Tuning a minibinder against a glutathione-dependent peroxiredoxin

The target, a glutathione-dependent peroxiredoxin from Rhodobacterales: MSIKVGDKFPQGILAFYESKSLKTIQIDEILRNKRVIIFGLPGAFTPTCSQYHIPSIINQITNYKEKGIDDIFCLVVNDIYVTSIWAEQTGATQAGLTILSDPSGALVKKIGMSFNAPAIGFLDRSVRFCVLLNNGIVEQILKENSTGSCDITSGENILALLK

The starting binder, 77 residues long: DEADDYEEEFDDEQAFPFIRSTAARFVRQQGPRIAIRYLQFQLRVARAEARIRPSPDYQRFIRQLQRLLRRVQRAAR

Predicted structure:
């Protein structure tokens, strides 16, 4: 199924690393009674994700909070050993941007946001997307036209869409 | 049946100002050590990509990151 504005965001289990341990969470626990932005990205350590997209989001965290966003997340299809180091090295953790792992790609596929590039080992990876959720209901959803580009989902462009 | 493809569409002129601004935020909010580690990471990513896809643009980007890193390191003394 492909999510659209007005849908309830589907259930899924995500993983993250916090306080030196692996943790898992049902996504509804982070969405309930909150206004949330989730950025989907093709993968940890890739150039556009690491050098442009994440920095563009970090630069806007304070502004998102001022617009009434409670939490900001990035979601990648990588295991938690990859995401934990990437979150630290990008400075995402220090900036208040939580990197969530969908390690099997199950949630990303369920929302219609997966792609494959097998020649470089990308299987069931997330396209570059952004979703704004209010209490688990999709308010806005954007998807890049190309898997490797970052334009409409950049941190500043998403800020411009918040009211 | 159709496989997606993936090609990085990286633009160093667009990326460097965000990296500079992020590093500056870290210096202000958390201190220069976090900013130094962040810039060292960005250099590692840029150098790895330059080995895969060499270009004068990537070499310019690397030099920009090196200069910024050295400036932050000097200010931290």
């Amino acid at each position: 199924m492909s999510i659209k504005v007005g849908d309830k965001f589907p259930q899924g289990i995500l993983a993250f690393y916090e306080s030196k341990s692996l943790k898992t969470i049902q996504i509804d626990e982070i969405l309930r009674n909150k206004r949330v932005i989730i950025f989907g990205l093709p993968g940890a350590f890739t150039p556009t994700c690491s050098q442009y997209h994440i920095p563009s989001i970090i630069n806007q965290i304070t502004n998102y909070k001022e617009k009434g966003i409670d939490d900001i997340f990035c979601l990648v299809v990588n295991d938690i050993y990859v995401t934990s180091i990437w979150a630290e090295q990008t400075g995402a953790t220090q900036a208040g941007l939580t990197i969530l792992s969908d390690p099997s790609g199950a949630l990303v596929k369920k929302i219609g946001m997966s792609f494959n590039a097998p020649a470089i080992g990308f299987l069931d990876r997330s396209v570059r997307f952004c979703v704004l959720l209010n209490n688990g209901i999709v308010e806005q959803i954007l998807k890049e036209n190309s898997t490797g580009s970052c334009d409409i989902t950049s941190g500043e462009n998403i800020l411009a869409l918040l009211k | 049946d159709e496989a997606d493809d993936y090609e990085e569409e990286f633009d160093d002129e667009q990326a460097f100002p965000f990296i500079r601004s992020t590093a500056a935020r870290f210096v202000r909010q958390q201190g220069p050590r976090i900013a130094i580690r962040y810039l060292q990471f960005q250099l590692r990513v840029a150098r790895a990509e330059a080995r895969i896809r060499p270009s004068p643009d990537y070499q310019r980007f690397i030099r920009q990151l090196q200069r910024l890193l050295r400036r932050v390191q000097r200010a931290a003394r």

The site on the target includes a helical stretch from P47 to T62, a neighboring patch from W86 to A95, and loops carrying F115 to F122 and S146 to S149. The binder lays its N-terminal loop along those loops and sets its three helices against the rest. Every structure and binding outcome here is a computed prediction, and none comes from an experiment. Each round makes one mutation in the incumbent, the best design up to that point.

Round 1 tests D4A. The predicted outcome is no change in affinity. In the binder's loop, D4 rests against the target's F115 and N116 and makes a backbone hydrogen bond with N116, while alanine holds no lasting contact. This end of the loop seems to contribute little, and the starting design remains the incumbent.

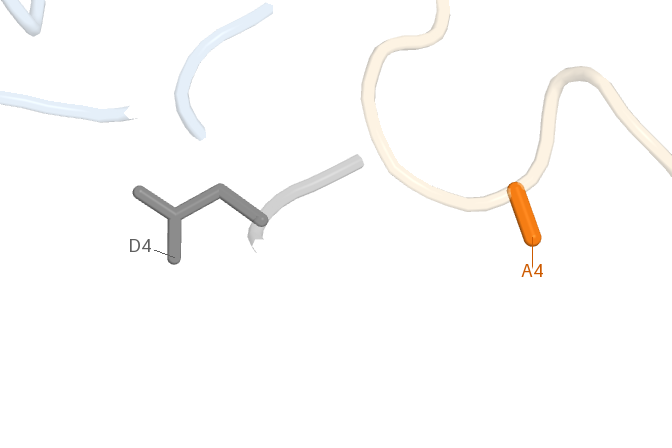
D4A, with the old binder laid onto the new pose, the old side chain gray and the new one orange; target residues, blue in the close-ups, are too distant to be drawn here. Dashes in these pictures mark polar contacts in a single prediction; only those that persist from model to model count as bonds in the text.

In round 2, it seems from the prediction that the R25I variant binds more strongly than the incumbent. R25, in helix 1, lies against the target's I58 and hydrogen bonds to its backbone. Isoleucine gives up both contacts and leans on the target's N59. A compact, nonpolar side chain may be cheaper to hold here than a long, flexible, charged one, even at the price of a hydrogen bond. R25I is carried forward.

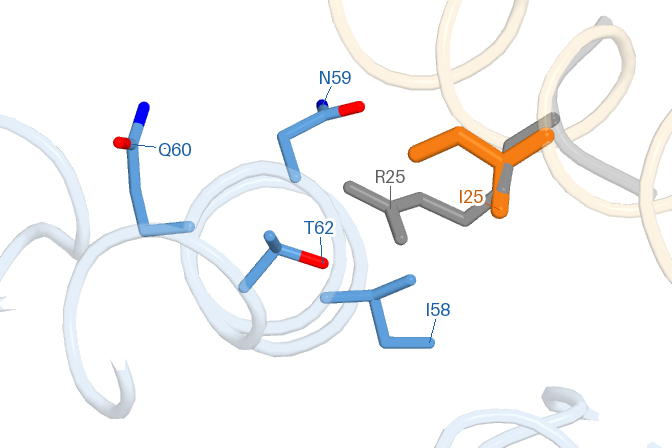
R25I beside the target's I58, N59, Q60 and T62.

Round 3 brings F41Y. With it in place, the binder is predicted to underperform the incumbent by a wide margin. F41, in helix 2, nestles among the target's F45, S50, Q89 and T90, whereas tyrosine keeps only Q89 and T90. The added hydroxyl needs room and a hydrogen-bonding partner, and probably finds neither, which would push the ring away from F45 and S50. F41 stays.

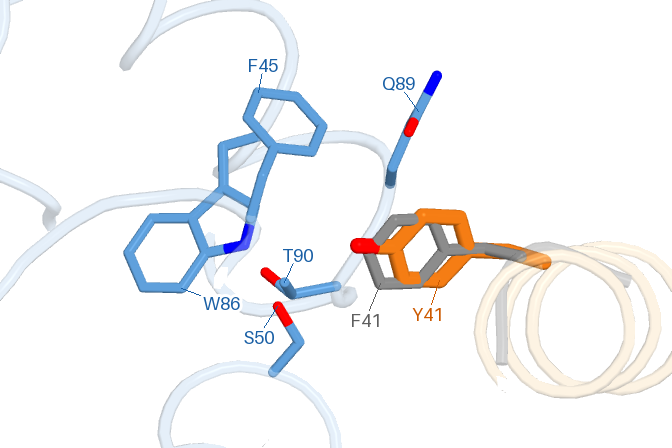
F41Y with the target's F45, S50, W86, Q89 and T90.

In round 4, the D11Q variant's affinity is estimated to be close to the incumbent's. Loop residue D11 has no steady partner, and glutamine only grazes the target's Y52 and C150. Elsewhere, the binder's Y58 gains a hydrogen bond to the target's Q51, and its F18 stops packing against the target's N59. These shifts bring no net advantage, so D11 is kept.

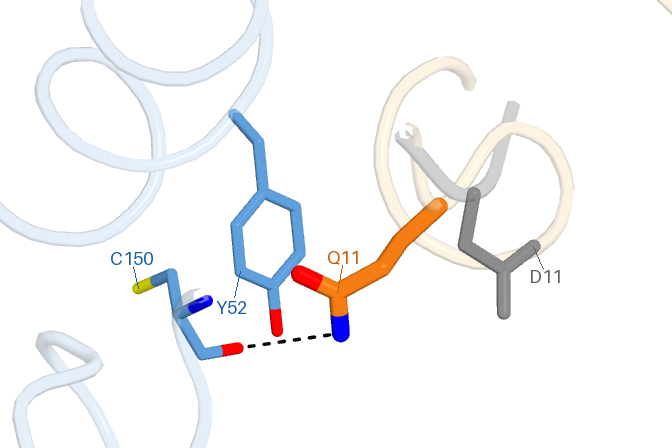
D11Q near the target's Y52 and C150.

Round 5 compares F61Q with the incumbent, and its computed binding is judged equivalent. F61 reaches from helix 3 to the target's Q51, which glutamine only brushes. The binder's V45 picks up the target's P47, while helix 1 loses packing against the target's P55 and N59. Several other binder residues surround Q51, which may make this ring dispensable. The incumbent stands.

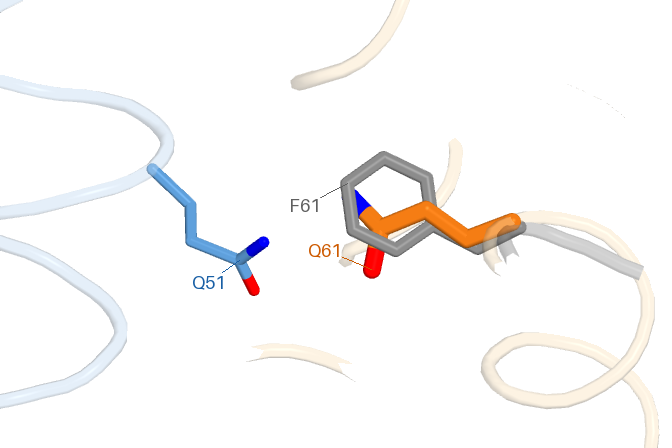
F61Q next to the target's Q51.

In round 6, Y6P appears to have no effect on predicted binding. Y6 spreads over the target's P42, F115, I120, F122, T147 and G148, a largely nonpolar patch, and proline covers all but P42 and G148. The binder's loop also rearranges: D5 meets the target's I120, and E7 takes over from E8 in touching the target's P47 and bonding to the T48 backbone. Such flexibility may absorb the loss of the aromatic ring. The mutation is not adopted.

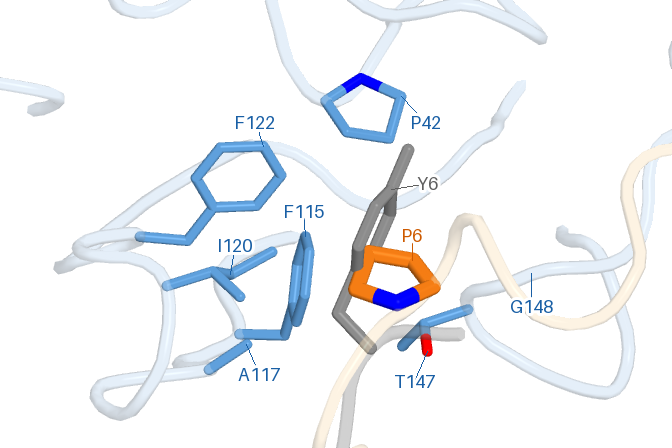
Y6P against the target's P42, F115, A117, I120, F122, T147 and G148.

Round 7 tests F26N. The predicted outcome is a loss of affinity. F26, in helix 1, covers the target's G91, where the lack of a side chain lets a ring approach the backbone. The smaller, polar asparagine makes no stable contact. Although the binder's S21 gains a hydrogen bond to the target's N59, I25 leaves that residue, and the binder's Q30 loses its bond to the target's Q94 backbone. The ring probably helps seat this part of the helix, and it stays.

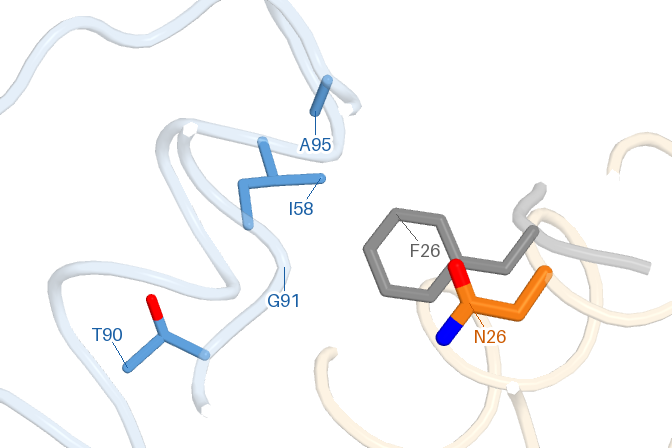
F26N with the target's I58, T90, G91 and A95.

In round 8, the T22K variant seems to bind far less strongly than the incumbent in the prediction. T22 sits on the target-facing side of helix 1, against the target's I58. Lysine stretches to the target's G91 and hydrogen bonds to its Q94, but the binder's F18 and I25 lose contacts with the target's N59, and I19 comes off the target's P55. A long side chain in a space suited to a short one likely displaces the helix, which the new contacts cannot repay. T22 is retained.

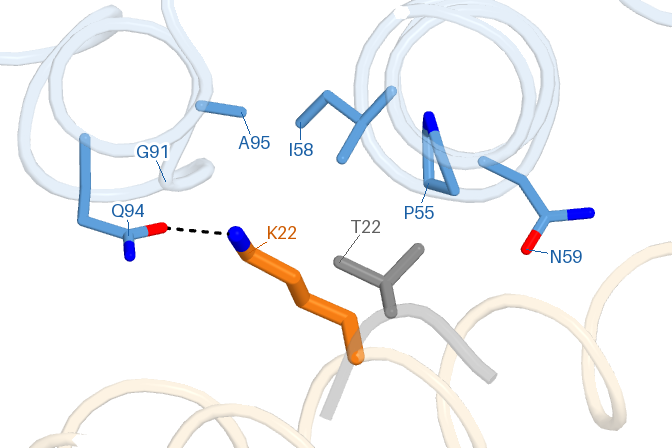
T22K among the target's P55, I58, N59, G91, Q94 and A95.

Round 9 introduces F18Q, with which the binder is predicted to outperform the incumbent substantially. F18, in helix 1, lies on the target's Y52, P55, S56 and N59, with a backbone hydrogen bond to N59. Glutamine keeps that bond and the packing on the first three, and adds hydrogen bonds to the target's N59 and E156. The binder's T22 also gains a bond to the target's P55 backbone, while I19 loses touch with P55. Either the new bonds or the removal of a bulky ring from fairly polar surroundings could be responsible, and this round alone cannot separate them. F18Q joins R25I in the incumbent.

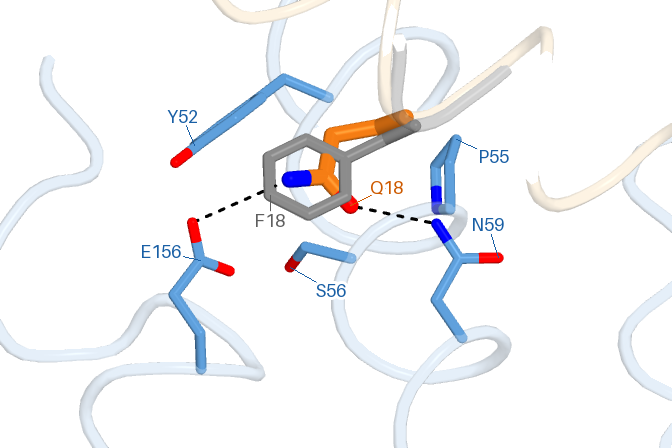
F18Q with the target's Y52, P55, S56, N59 and E156.

In round 10, the estimated affinity of the A3N variant is close to that of the incumbent. Alanine and asparagine both just skim the target's N116 from the start of the binder's loop. The amide finds no hydrogen bond to make, and A3 stays.

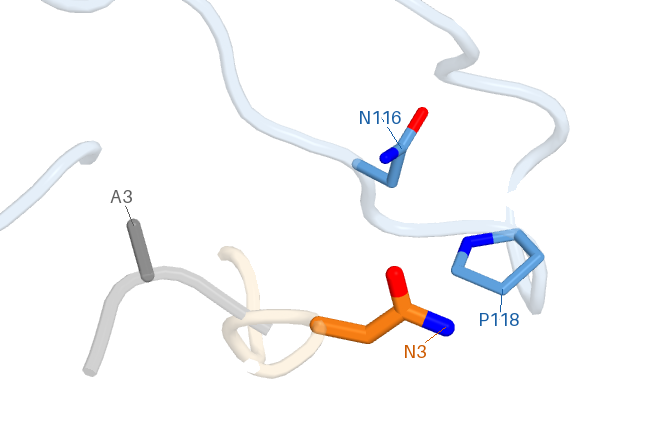
A3N near the target's N116 and P118, with the old binder laid onto the new pose.

Round 11 sets E9S against the incumbent, and its modelled binding is judged equivalent. Loop residue E9 hydrogen bonds to the target's S146, lies along G148 and S149, and pairs backbone to backbone with G148. Serine loses S146 but keeps the backbone pairing and the S149 contact, and adds its own bond to the G148 backbone. This looks like an even trade, and E9 is kept.

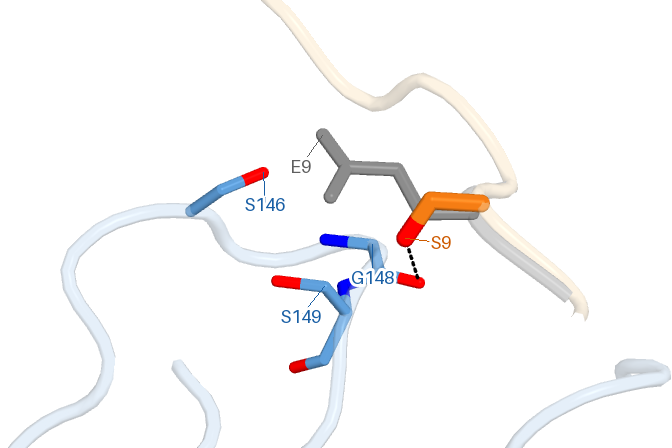
E9S beside the target's S146, G148 and S149.

In round 12, E7L appears to leave predicted binding unchanged. Both glutamate and leucine make only glancing contact with the target's G148. A hydrophobic side chain offers little when it has no surface to bury against, so the tie is unsurprising. The incumbent is unchanged.

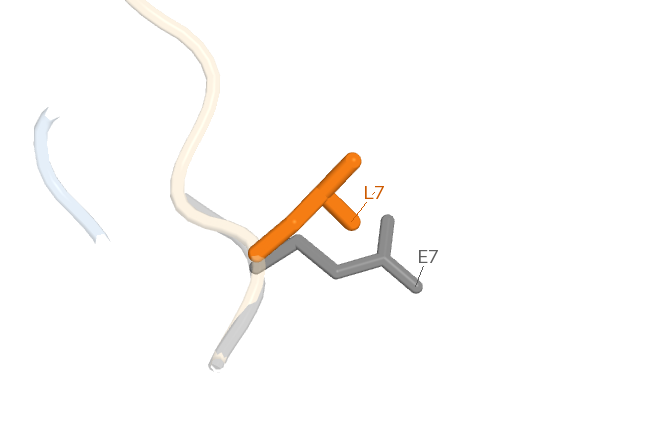
E7L, with no target residue close enough to be drawn.

Round 13 tests Y6W. The predicted outcome is no change in affinity. Tryptophan covers the same target residues as tyrosine, from P42 and F115 through to G148, and its larger ring reaches nothing new. Taken with the proline result, this suggests that the patch accepts quite different shapes without rewarding extra size. Y6 remains.

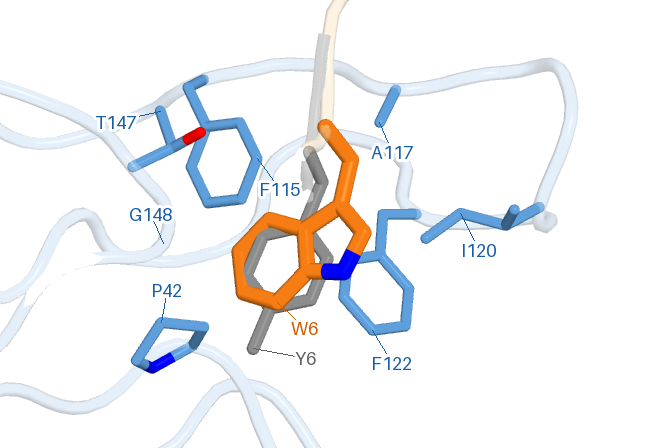
Y6W against the target's P42, F115, A117, I120, F122, T147 and G148.

In round 14, it seems that the F26Y variant binds about as strongly as the incumbent, as modelled. Tyrosine keeps the ring on the target's G91, extends to I58, and hydrogen bonds to the backbone of T90 and G91. Meanwhile the binder's Q30 loses its bond to the target's Q94, perhaps offsetting the gains. Unlike binder position 41, this position has partners for a hydroxyl, and either ring fares better than asparagine. F26 is kept.

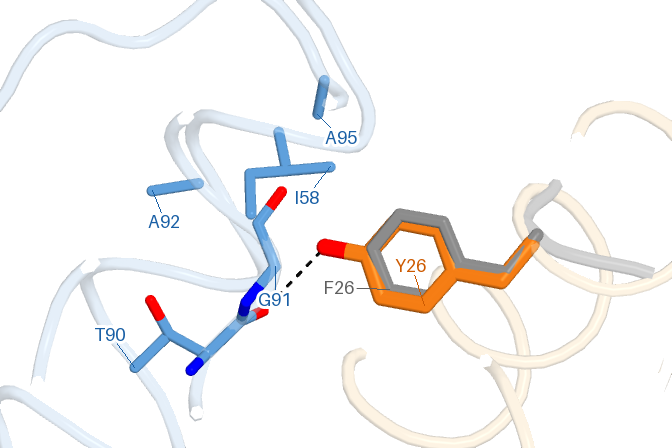
F26Y with the target's I58, T90, G91, A92 and A95.

Round 15 brings Q18A, and with it the binder is predicted to match the incumbent. Alanine retains contact with the target's Y52 and the backbone bond to N59, but gives up packing on P55 and S56 and the side-chain bonds to N59 and E156. The binder's Q30 again loses its bond to the target's Q94. Since alanine does as well without glutamine's hydrogen bonds, the gain in round 9 more likely comes from removing phenylalanine. Q18 stays.

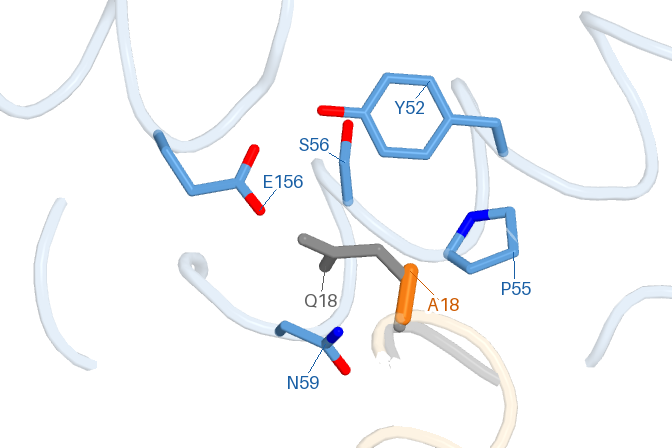
Q18A with the target's Y52, P55, S56, N59 and E156.

In round 16, the E9A variant's affinity is estimated to be near the incumbent's. Alanine cannot bond to the target's S146, yet it still touches S149 and keeps the backbone pairing with G148. Glutamate, serine and alanine all share that pairing, so the main chain probably matters more here than the side chain. The mutation is set aside.

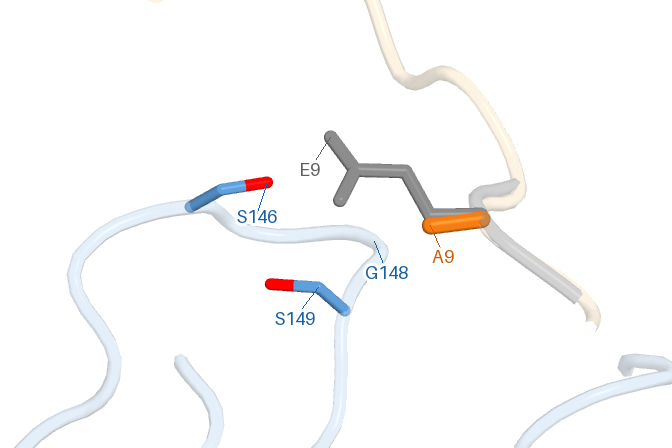
E9A beside the target's S146, G148 and S149.

Round 17 compares Y38F with the incumbent, and its computed binding is judged better. Y38, in helix 2, rests on the target's T90 with no hydrogen bond to the target. Phenylalanine keeps T90 and also reaches the target's P55, which the binder's Q18 releases, while the binder's F26 gains the target's I58. Removing an unpartnered hydroxyl plausibly lets the ring settle against nonpolar surface, the converse of round 3. Y38F is carried forward.

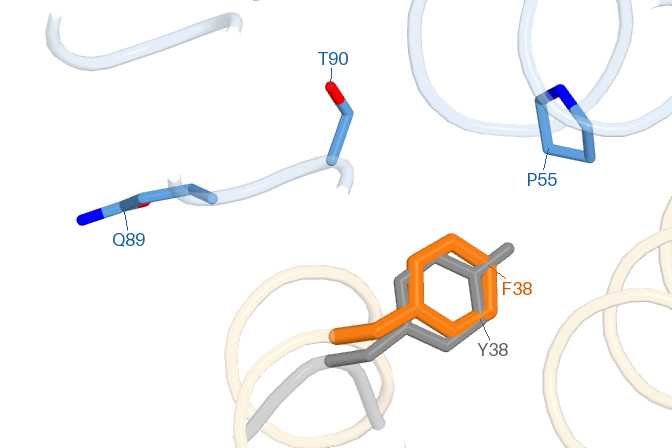
Y38F with the target's P55, Q89 and T90.

In round 18, R44Y appears to make no difference to predicted binding. R44, in helix 2, is only just within reach of the target's Q89, and tyrosine has no consistent contact at all. The position seems peripheral, and R44 stays.

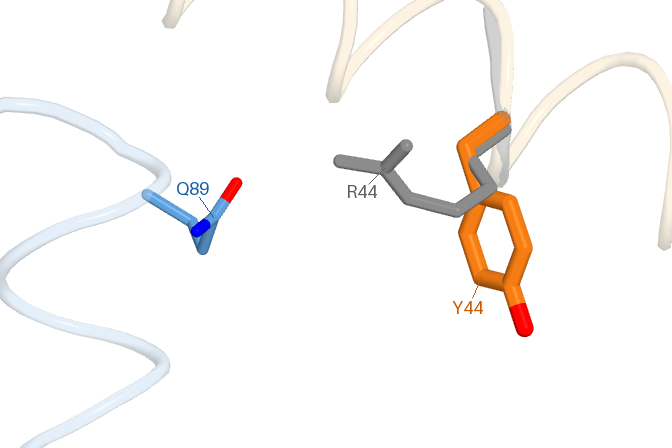
R44Y near the target's Q89.

Round 19 tests Q30N. The predicted outcome is a large loss of affinity. Q30, in helix 1, packs against the target's Q94 and hydrogen bonds to its backbone, while asparagine, one methylene shorter, does neither. The pose shifts well beyond the mutation: the binder's E9, F10 and Q14 lose contacts with the target's G148, Q51 and Y52, respectively, and its Q18 and T22 make new ones with Y52. The missing hydrogen bond is an incomplete explanation, because rounds 14 and 15 lose it without penalty. The lost packing and the wider shift may matter more. Q30 is retained.

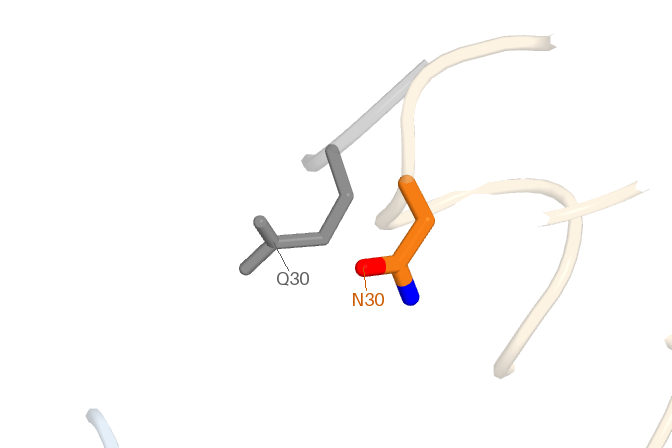
Q30N, with the old binder laid onto the new pose and no target residue close enough to be drawn.

The best design overall combines F18Q, R25I and Y38F. It is predicted to bind far better than the starting design, with a confidently modelled interface.

Its sequence: DEADDYEEEFDDEQAFPQIRSTAAIFVRQQGPRIAIRFLQFQLRVARAEARIRPSPDYQRFIRQLQRLLRRVQRAAR

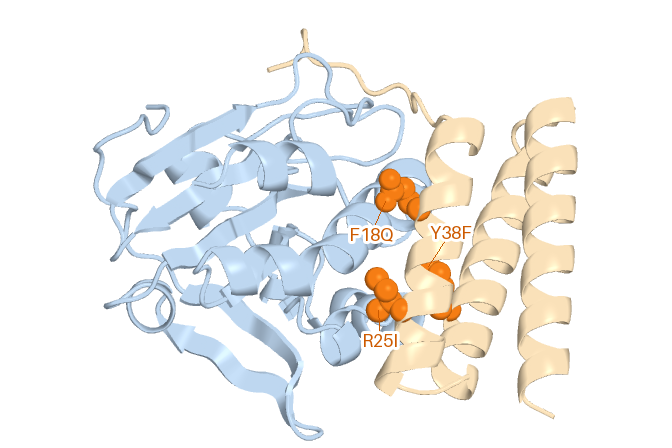
The final complex, with the target pale blue, the binder pale orange and the side chains that differ from the start as orange spheres.

The predictions suggest that this target is held mainly through the binder's helices 1 and 2. In helix 2, they favor phenylalanine over tyrosine at both 38 and 41, facing the target's P55, T90 and F45. In helix 1, they favor glutamine or alanine over phenylalanine at 18, short threonine at 22, isoleucine over arginine at 25, an aromatic ring at 26 over the target's G91, and glutamine at 30, long enough to reach the target's Q94.

The binder's loop contacts the target extensively but tolerates every mutation tried, as do positions 44 and 61, so the predictions offer little reason to concentrate there. They disfavor unpartnered hydroxyls on the helix 2 rings, a long charged side chain at 22, and shortening to asparagine at 26 or 30. Across the site, they favor side chains that fit the available space, and an added hydrogen bond is no guarantee of a gain.